The target was the stage 0 sporulation protein A homolog from Ammonifex. Its binding site comprised a largely hydrophobic helix face, edged with charged residues, together with a neighbouring loop and the start of another helix.

Target sequence: MSYVLVIDDEPLVRLVVREALSASGWRVAEAAGGEEAWELISQERPDLVLLDLRCSGGEELLARLRGKVPVVVMTGDEEAAQGLGVEVLLKPFDLDKLRKLVRSKLSGI

Starting design, a 94-residue minibinder: DLLRRFSTRSDFEVRFRILRRRDPERYRVVLRAFAYLLLGDPRELSEERRREAERAFREAEEILEEAARRNPLFVPLLREFRRLMARWRRRARR

The two are predicted to dock like this:
């Protein structure tokens, strides 16, 4: 079973994202910031990380994960997105687009 | 403070679950609008994308108003939705 970790400091954001992914049969875990996320990742590596860089420790976590775990960054900053070097999901995003992107990343295609 | 956090999320989760079970299509409209309000910042959006968000808010509000008229359980969800819209619109003016 594929494992997705959602990292965002707002509980309702995590709920909305979890609800969007819940019908797909994926295991979804949540973390409020990079320290909590790192602990979860160290216990069990996710197949995909959805990361809001504005959470506490998000940029440090991205640097640690780059090249090791697939990461999609969720951001509202279109210009910053072009310079990140990782896949980006621009906020606000279509929840169908979120599901399609996650499915694509988990399938390895 | 922690109890307040759990109450708010748990309340939303219960109400989302009820709405999802009752009317999946309408649930998706409401969820999308909450996603805009929670994940977006109107100051960082183009005019076209701000108009798109406002259309989504109007559609979702109509759904939540109908739900709250039929079942008082949804009144707190409608109230929070309106609070988030007001916050969004204040940010858009600044």
């Amino acid at each position: 079973m594929s494992y997705v970790l959602v990292i965002d400091d707002e509980p309702l954001v995590r709920l909305v994202v979890r609800e969007a992914l819940s019908a797909s049969g994926w295991r979804v875990a949540e973390a409020a910031g990079g320290e909590e996320a790192w602990e979860l990742i160290s216990q069990e590596r996710p197949d995909l990380v959805l990361l809001d860089l504005r959470c506490s420790g998000g940029e440090e976590l991205l640097a640690r994960l780059r090249g090791k775990v697939p990461v999609v960054v969720m951001t509202g900053d279109e210009e910053a997105a072009q310079g990140l070097g990782v896949e980006v999901l621009l906020k606000p995003f279509d929840l169908d687009k979120l599901r399609k992107l996650v499915r694509s990343k988990l399938s390895g295609i | 403070d922690l109890l307040r956090r759990f109450s708010t999320r748990s309340d939303f989760e219960v109400r989302f679950r009820i709405l999802r079970r009752r009317d999946p299509e309408r649930y998706r409209v409401v969820l999308r609008a909450f996603a805009y309000l929670l994940l977006g910042d109107p100051r960082e959006l183009s005019e076209e994308r701000r108009r798109e968000a406002e259309r989504a808010f109007r559609e979702a509000e109509e759904i939540l108003e109908e739900a709250a008229r039929r079942n008082p359980l949804f009144v707190p969800l409608l109230r929070e939705f309106r609070r988030l819209m007001a916050r969004w619109r204040r940010r858009a003016r600044r």

The target's helix presented Leu12, Val13, Leu15 and Val16, with Arg18 and Glu19 alongside, and its loop ran through Pro92 and Phe93 toward Leu95. The structures and binding effects described here, however plausible, were computed rather than measured. Each step made replacements in the baseline, meaning the best binder so far.

The first step combined Arg9Lys and Leu45Phe. Binder Arg9 lay against target Pro11 and Leu15 and formed a salt bridge with Glu30, while binder Leu45 touched target Pro92. Predicted affinity was similar to that of the baseline, which stayed in place. Both loop residues kept much of their role: lysine preserved the salt bridge, though it lost Pro11, and phenylalanine still met Pro92.

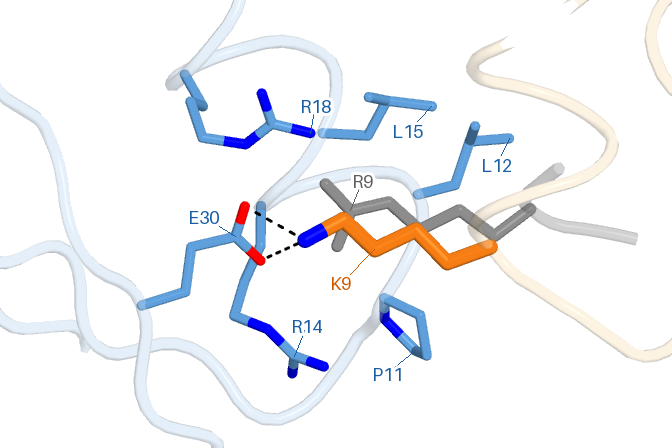
Arg9Lys near target Pro11, Leu15, Arg18 and Glu30, with the old side chain gray, the new one orange and target residues blue. Only one of the repeated predictions is pictured each time, with dashes for its possible hydrogen bonds; some don't hold up in repeat predictions, and the text doesn't count them.

Next came Leu31Ile and Arg49Glu. Leu31, on the binder's third helix, touched target Val16, Glu19 and Leu95, and binder Arg49 hydrogen-bonded to the backbone of target Pro92. The mutant was expected to bind less avidly than the baseline. The binder shifted, isoleucine reached only Glu19, and the hydrogen bond disappeared. Either loss could have been responsible.

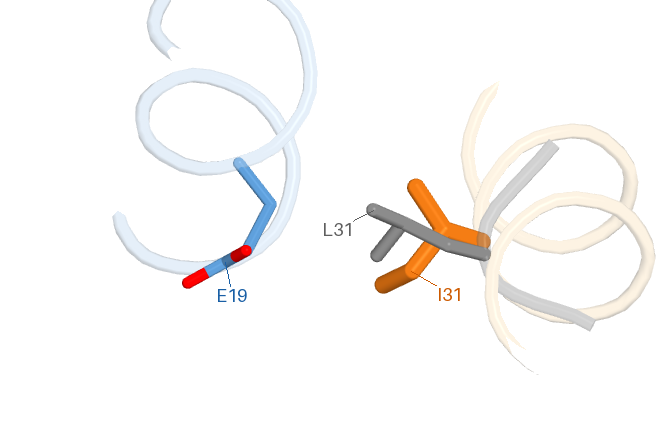
Leu31Ile beside target Glu19.

Tyr27Phe and Leu39Phe both altered the third helix. The tyrosine hydrogen-bonded to target Glu19, and the leucine touched target Val13, Lys91 and Phe93. With these introduced, binding was predicted to improve, and the pair entered the baseline. Binder Phe27 now rested against Glu19, while Phe39 met target Val13, Val16, Val17 and Phe93, and binder Leu31 gained target Ala20. The larger side chain at 39 plausibly filled the hydrophobic space between helix and loop more fully, although neither replacement was tested alone.

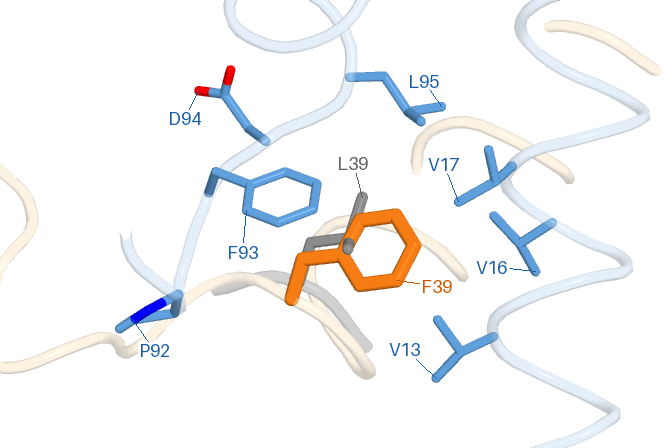
Leu39Phe among target Val13, Val16, Val17 and Phe93.

Leu31Phe changed the leucine that now lay among target Val16, Glu19, Ala20 and Leu95. Once it was introduced, the design became a far weaker binder in the prediction. No reliable bound arrangement emerged, suggesting that this space could not take a bulky, rigid ring.

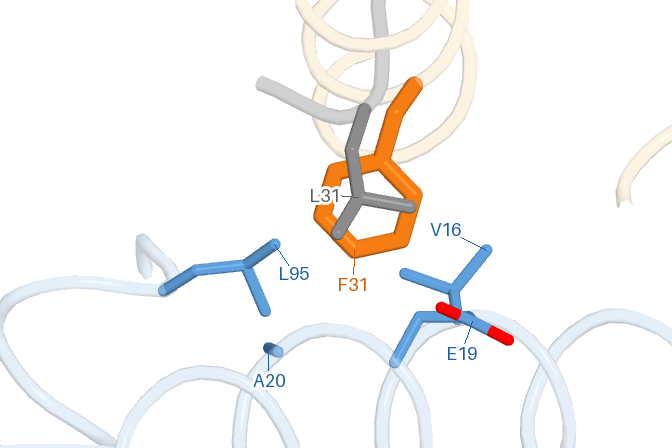
Leu31Phe among target Val16, Glu19, Ala20 and Leu95.

Arg9Ser was paired with Ala35Arg. The arginine at 9 contacted target Pro11, Leu15 and Glu30, and the alanine, on the third helix, faced target Leu95. The prediction was that the pair greatly weakened binding. The binder could not be placed with confidence. Losing a salt bridge may have hurt, as may forcing a long, charged side chain against a leucine.

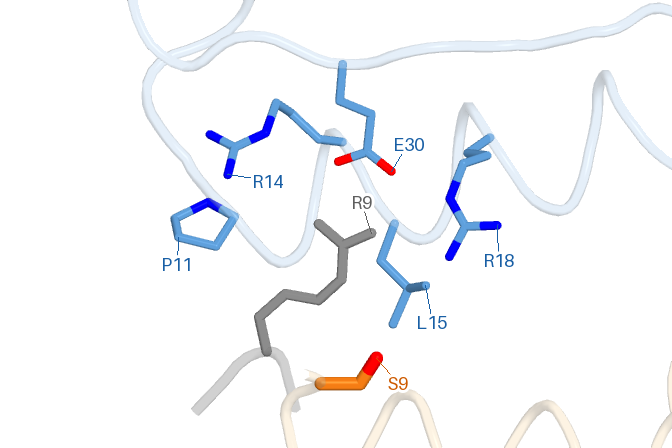
Arg9Ser near target Pro11, Leu15 and Glu30.

Phe16Asn replaced a ring on the binder's second helix that lay against target Leu15. Computed affinity was far lower than the baseline's, and the geometry of the complex became uncertain. A small polar amide probably could not cover the hydrophobic surface as the ring had.

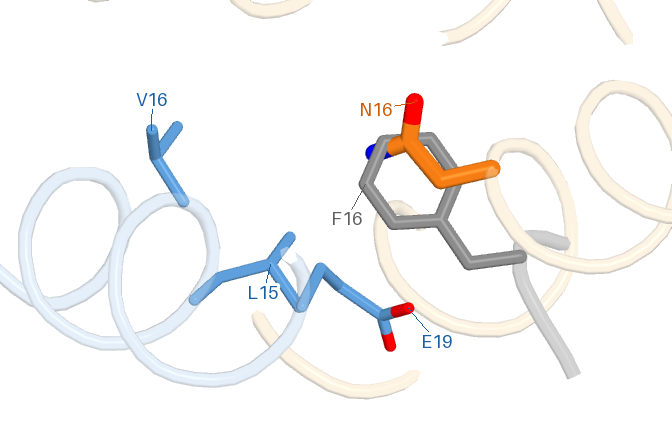
Phe16Asn beside target Leu15, Val16 and Glu19.

The next step introduced Glu13Ala and Leu31Ala. Binder Glu13 touched target Leu15 and formed a salt bridge with Arg18, while binder Leu31 occupied its space between target Val16 and Leu95. This mutant was expected to bind much less avidly. It had no dependable placement. Trimming both side chains to methyl groups presumably sacrificed charge pairing and packing together.

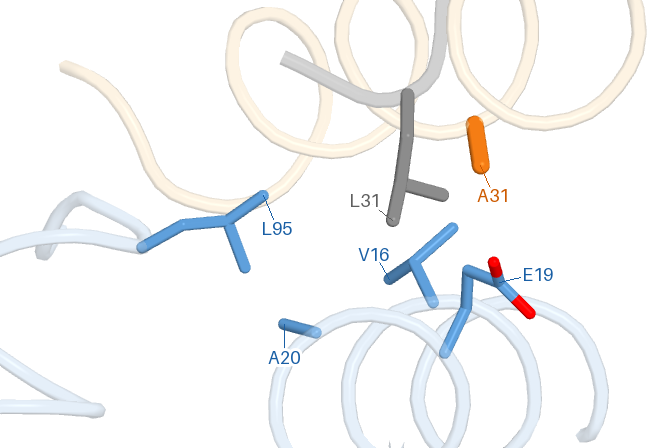
Leu31Ala among target Val16, Glu19, Ala20 and Leu95.

Phe12Val came with Phe39Tyr. Binder Phe12 touched target Leu12, and binder Phe39 sat among the target's valines and Phe93. With both introduced, binding was predicted to weaken sharply. The complex was too uncertain for contacts to be read. Valine may have been too short, or the tyrosine hydroxyl may have been costly to bury in nonpolar surroundings.

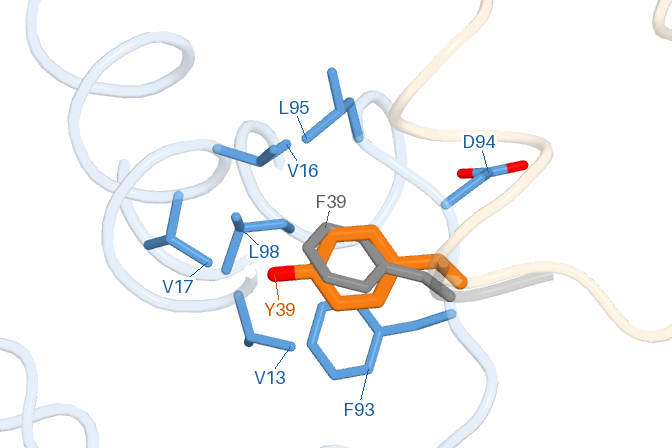
Phe39Tyr among target Val13, Val16, Val17 and Phe93.

Phe12Tyr and Phe16Trp changed the second-helix rings that touched target Leu12 and Leu15, respectively. The design became a weaker binder, as modelled. Both contacts survived, and tryptophan also reached Leu12, but binder Arg9 lost target Leu15 and binder Leu31 lost target Ala20. The added bulk may have disturbed packing elsewhere, so a new contact need not be a net gain.

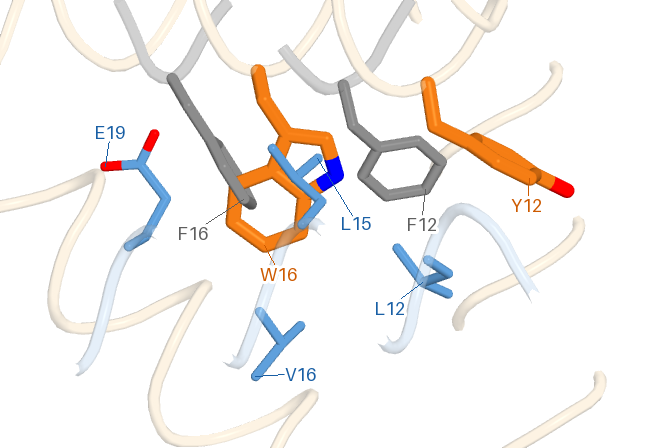
Phe16Trp and Phe12Tyr beside target Leu12, Leu15, Val16 and Glu19.

Asp41Ile and Leu45Met lay in the loop after the binder's third helix. The aspartate only grazed target Pro92, and the leucine by now had no consistent partner. The prediction was that they greatly strengthened binding, and both joined the baseline. Neither new side chain made closer contact. Instead the binder shifted: its Thr8 gained a backbone hydrogen bond with target Arg14, and its Ser10 took over from Arg9 against target Pro11 and Leu15. Binder Arg9 also left the like-charged Arg14. This repositioning may have helped, but contacts at the replaced positions did not explain the gain.

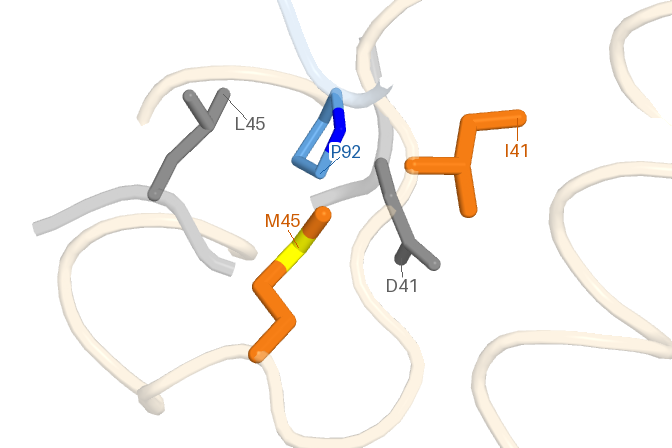
Asp41Ile and Leu45Met near target Pro92.

Arg20Lys and Ala35Tyr followed. The arginine formed a salt bridge with target Glu19, and the alanine touched target Leu95. Predicted affinity fell far below the baseline's, with no trustworthy model of the complex. Since lysine kept the positive charge, crowding at 35 seemed the likelier cause, though arginine's reach could also have mattered.

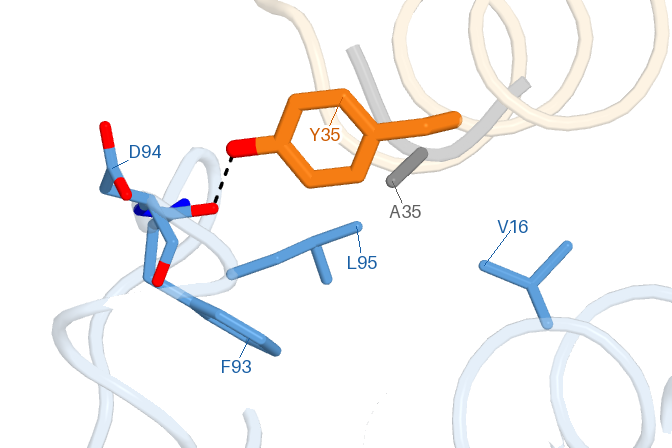
Ala35Tyr near target Val16, Phe93 and Leu95.

Glu13Asn was combined with Phe39Val. The glutamate paired with target Arg18, while the phenylalanine touched target Val13, Val17 and Phe93 and shared a backbone hydrogen bond with the last. The mutant was expected to bind far less avidly. No convincing binding mode was found. Asparagine lacked the charge and valine the reach, and either deficit might have sufficed.

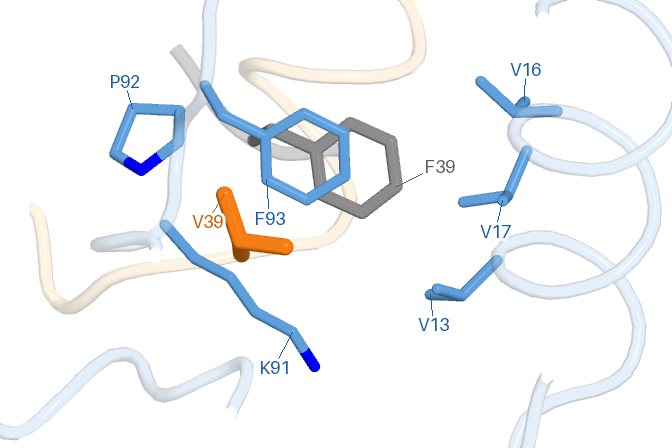
Phe39Val among target Val13, Val16, Val17 and Phe93.

Ser10Ile and Glu80Tyr altered a loop serine lying against target Pro11 and Leu15, and a fifth-helix glutamate that just brushed target Leu12. With these introduced, binding was predicted to weaken. Tyrosine did engage Leu12, but the binder shifted, isoleucine found no stable partner, and binder Thr8 lost its hydrogen bond. Loosening that loop may have outweighed the new packing.

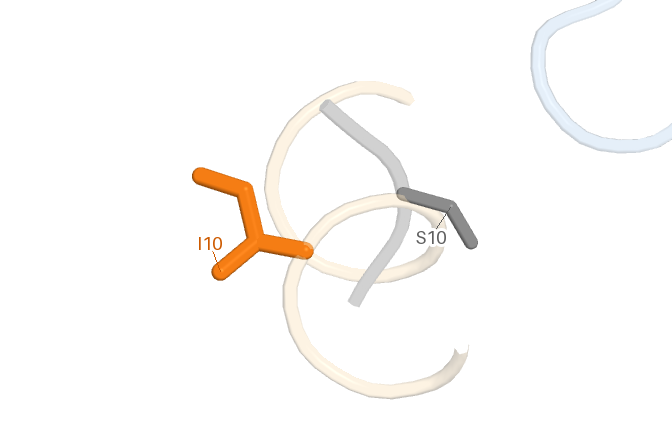
Ser10Ile, with no target residue near enough to be drawn.

Phe16Val was then tried with Leu31Phe. Binder Phe16 covered target Leu15 and Val16, and binder Leu31 still met target Val16, Glu19, Ala20 and Leu95. The design became a much weaker binder in the calculation, and its position on the target was unresolved. This agreed with the earlier single replacements at both positions, although Leu31Phe alone could have accounted for it.

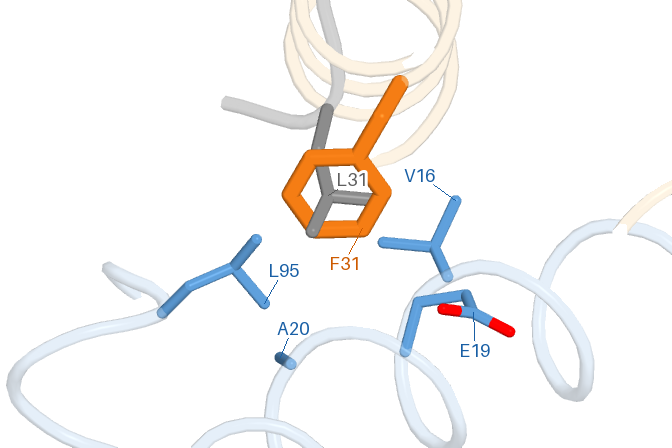
Leu31Phe beside target Val16, Glu19, Ala20 and Leu95.

Glu13Asp and Phe27Trp changed the glutamate paired with target Arg18 and the ring resting on target Glu19. The prediction was that they weakened binding. Aspartate kept the salt bridge, and tryptophan added a hydrogen bond to Glu19. However, the aspartate also sat near that negatively charged residue, and binder Phe16 lost target Val16. Repulsion or poorer packing could have explained the decline.

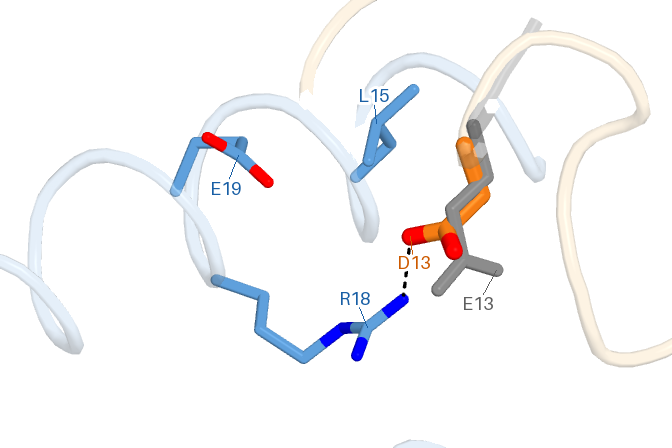
Glu13Asp beside target Leu15, Arg18 and Glu19.

Thr8Glu and Ser10Asn replaced the threonine hydrogen-bonded to target Arg14 and the serine touching target Pro11 and Leu15. Computed affinity was about the same, so the baseline was retained. Neither new residue held a steady contact, while binder Ile41 and Met45 gained target Lys91 and Pro92, respectively. The lost contacts were perhaps dispensable, or were offset by these gains.

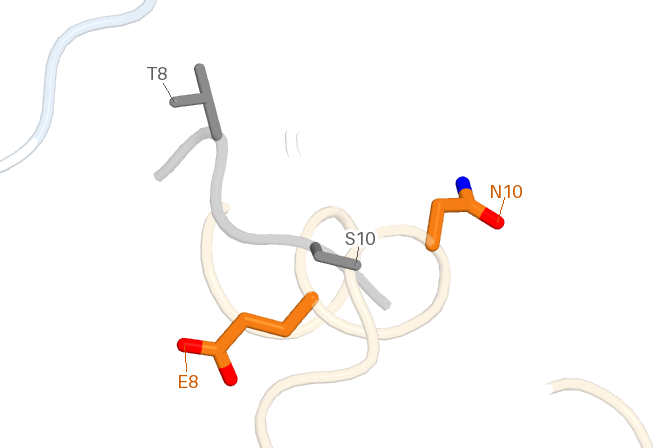
Ser10Asn and Thr8Glu, with no target residue near enough to be drawn.

Arg32Lys accompanied Phe39Tyr. The third-helix arginine formed a salt bridge with target Asp96, close to target Arg99, and the phenylalanine met target Val13, Val17 and Phe93. The mutant was expected to bind much less avidly. Lysine lost the salt bridge, and tyrosine kept the packing but lost the backbone hydrogen bond. Both variants carrying Tyr39 had thus fared badly, suggesting an unwelcome hydroxyl, though each included another replacement.

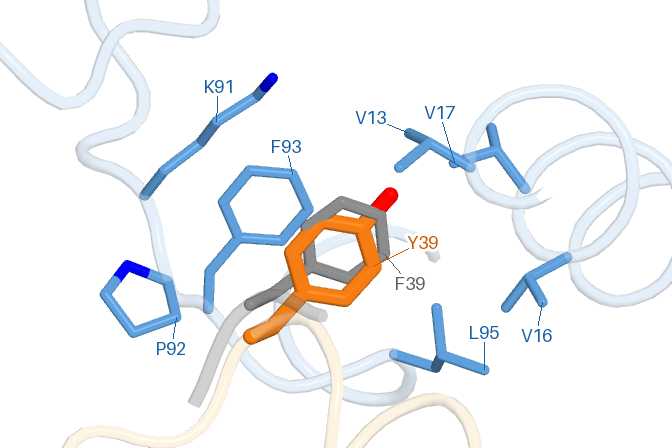
Phe39Tyr among target Val13, Val17, Pro92 and Phe93.

Phe12His changed a ring that by now only skimmed target Leu12 and Leu15. With it introduced, binding was predicted to improve, and it entered the baseline. Histidine touched those leucines just as lightly. Farther away, binder Ile41 gained target Lys91 and Pro92, and binder Met45 also reached Pro92 as binder Pro42 left it. A smaller, more polar ring may have suited this peripheral position, but its own contacts did not explain the improvement.

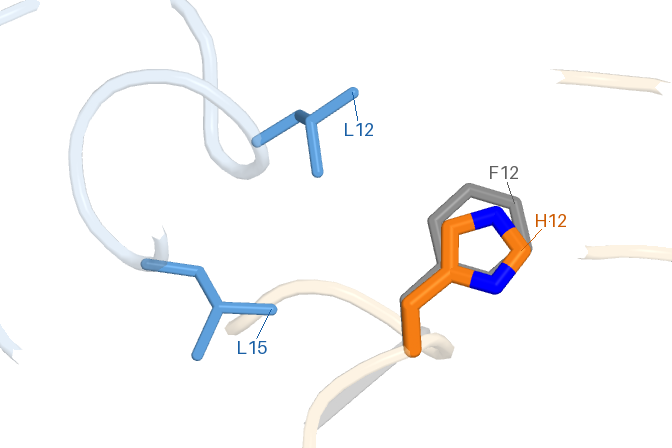
Phe12His beside target Leu12 and Leu15.

The best design overall carried Phe12His, Tyr27Phe, Leu39Phe, Asp41Ile and Leu45Met, and was predicted to bind far better than the start, with a confidently modelled interface.

Final sequence: DLLRRFSTRSDHEVRFRILRRRDPERFRVVLRAFAYLLFGIPREMSEERRREAERAFREAEEILEEAARRNPLFVPLLREFRRLMARWRRRARR

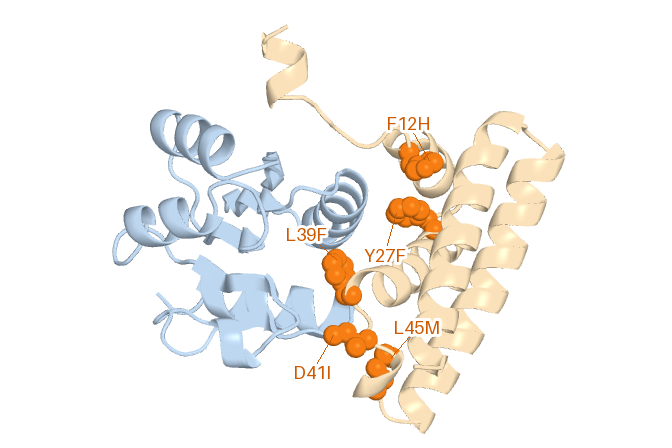
The final complex, with the target pale blue, the binder pale orange and side chains that differ from the start shown as orange spheres.

Against this target, the predictions favored a closely fitted hydrophobic core. On the binder, that meant leucine at 31, phenylalanine at 16 over target Leu15 and Val16, and phenylalanine at 39 between the target's valines and Phe93. A small Ala35 and the nonpolar Phe27, Phe34 and Leu38 completed the binder's face. Around it, the favored designs kept binder Glu13 opposite target Arg18 and binder Arg20 opposite target Glu19, and retained binder Arg32, although none of these was tested alone. At the binder's edges, the predictions preferred histidine at 12 and the pairing of Ile41 with Met45, and tolerated some polar replacements at 8 to 10.

The predictions most clearly disfavored phenylalanine at binder position 31 and asparagine at 16. On the less direct evidence of paired replacements, they also argued against alanine or isoleucine at 31, bulky residues at 35, a hydroxyl or a short side chain at 39, valine or tryptophan at 16, and shortening or neutralizing the glutamate at 13.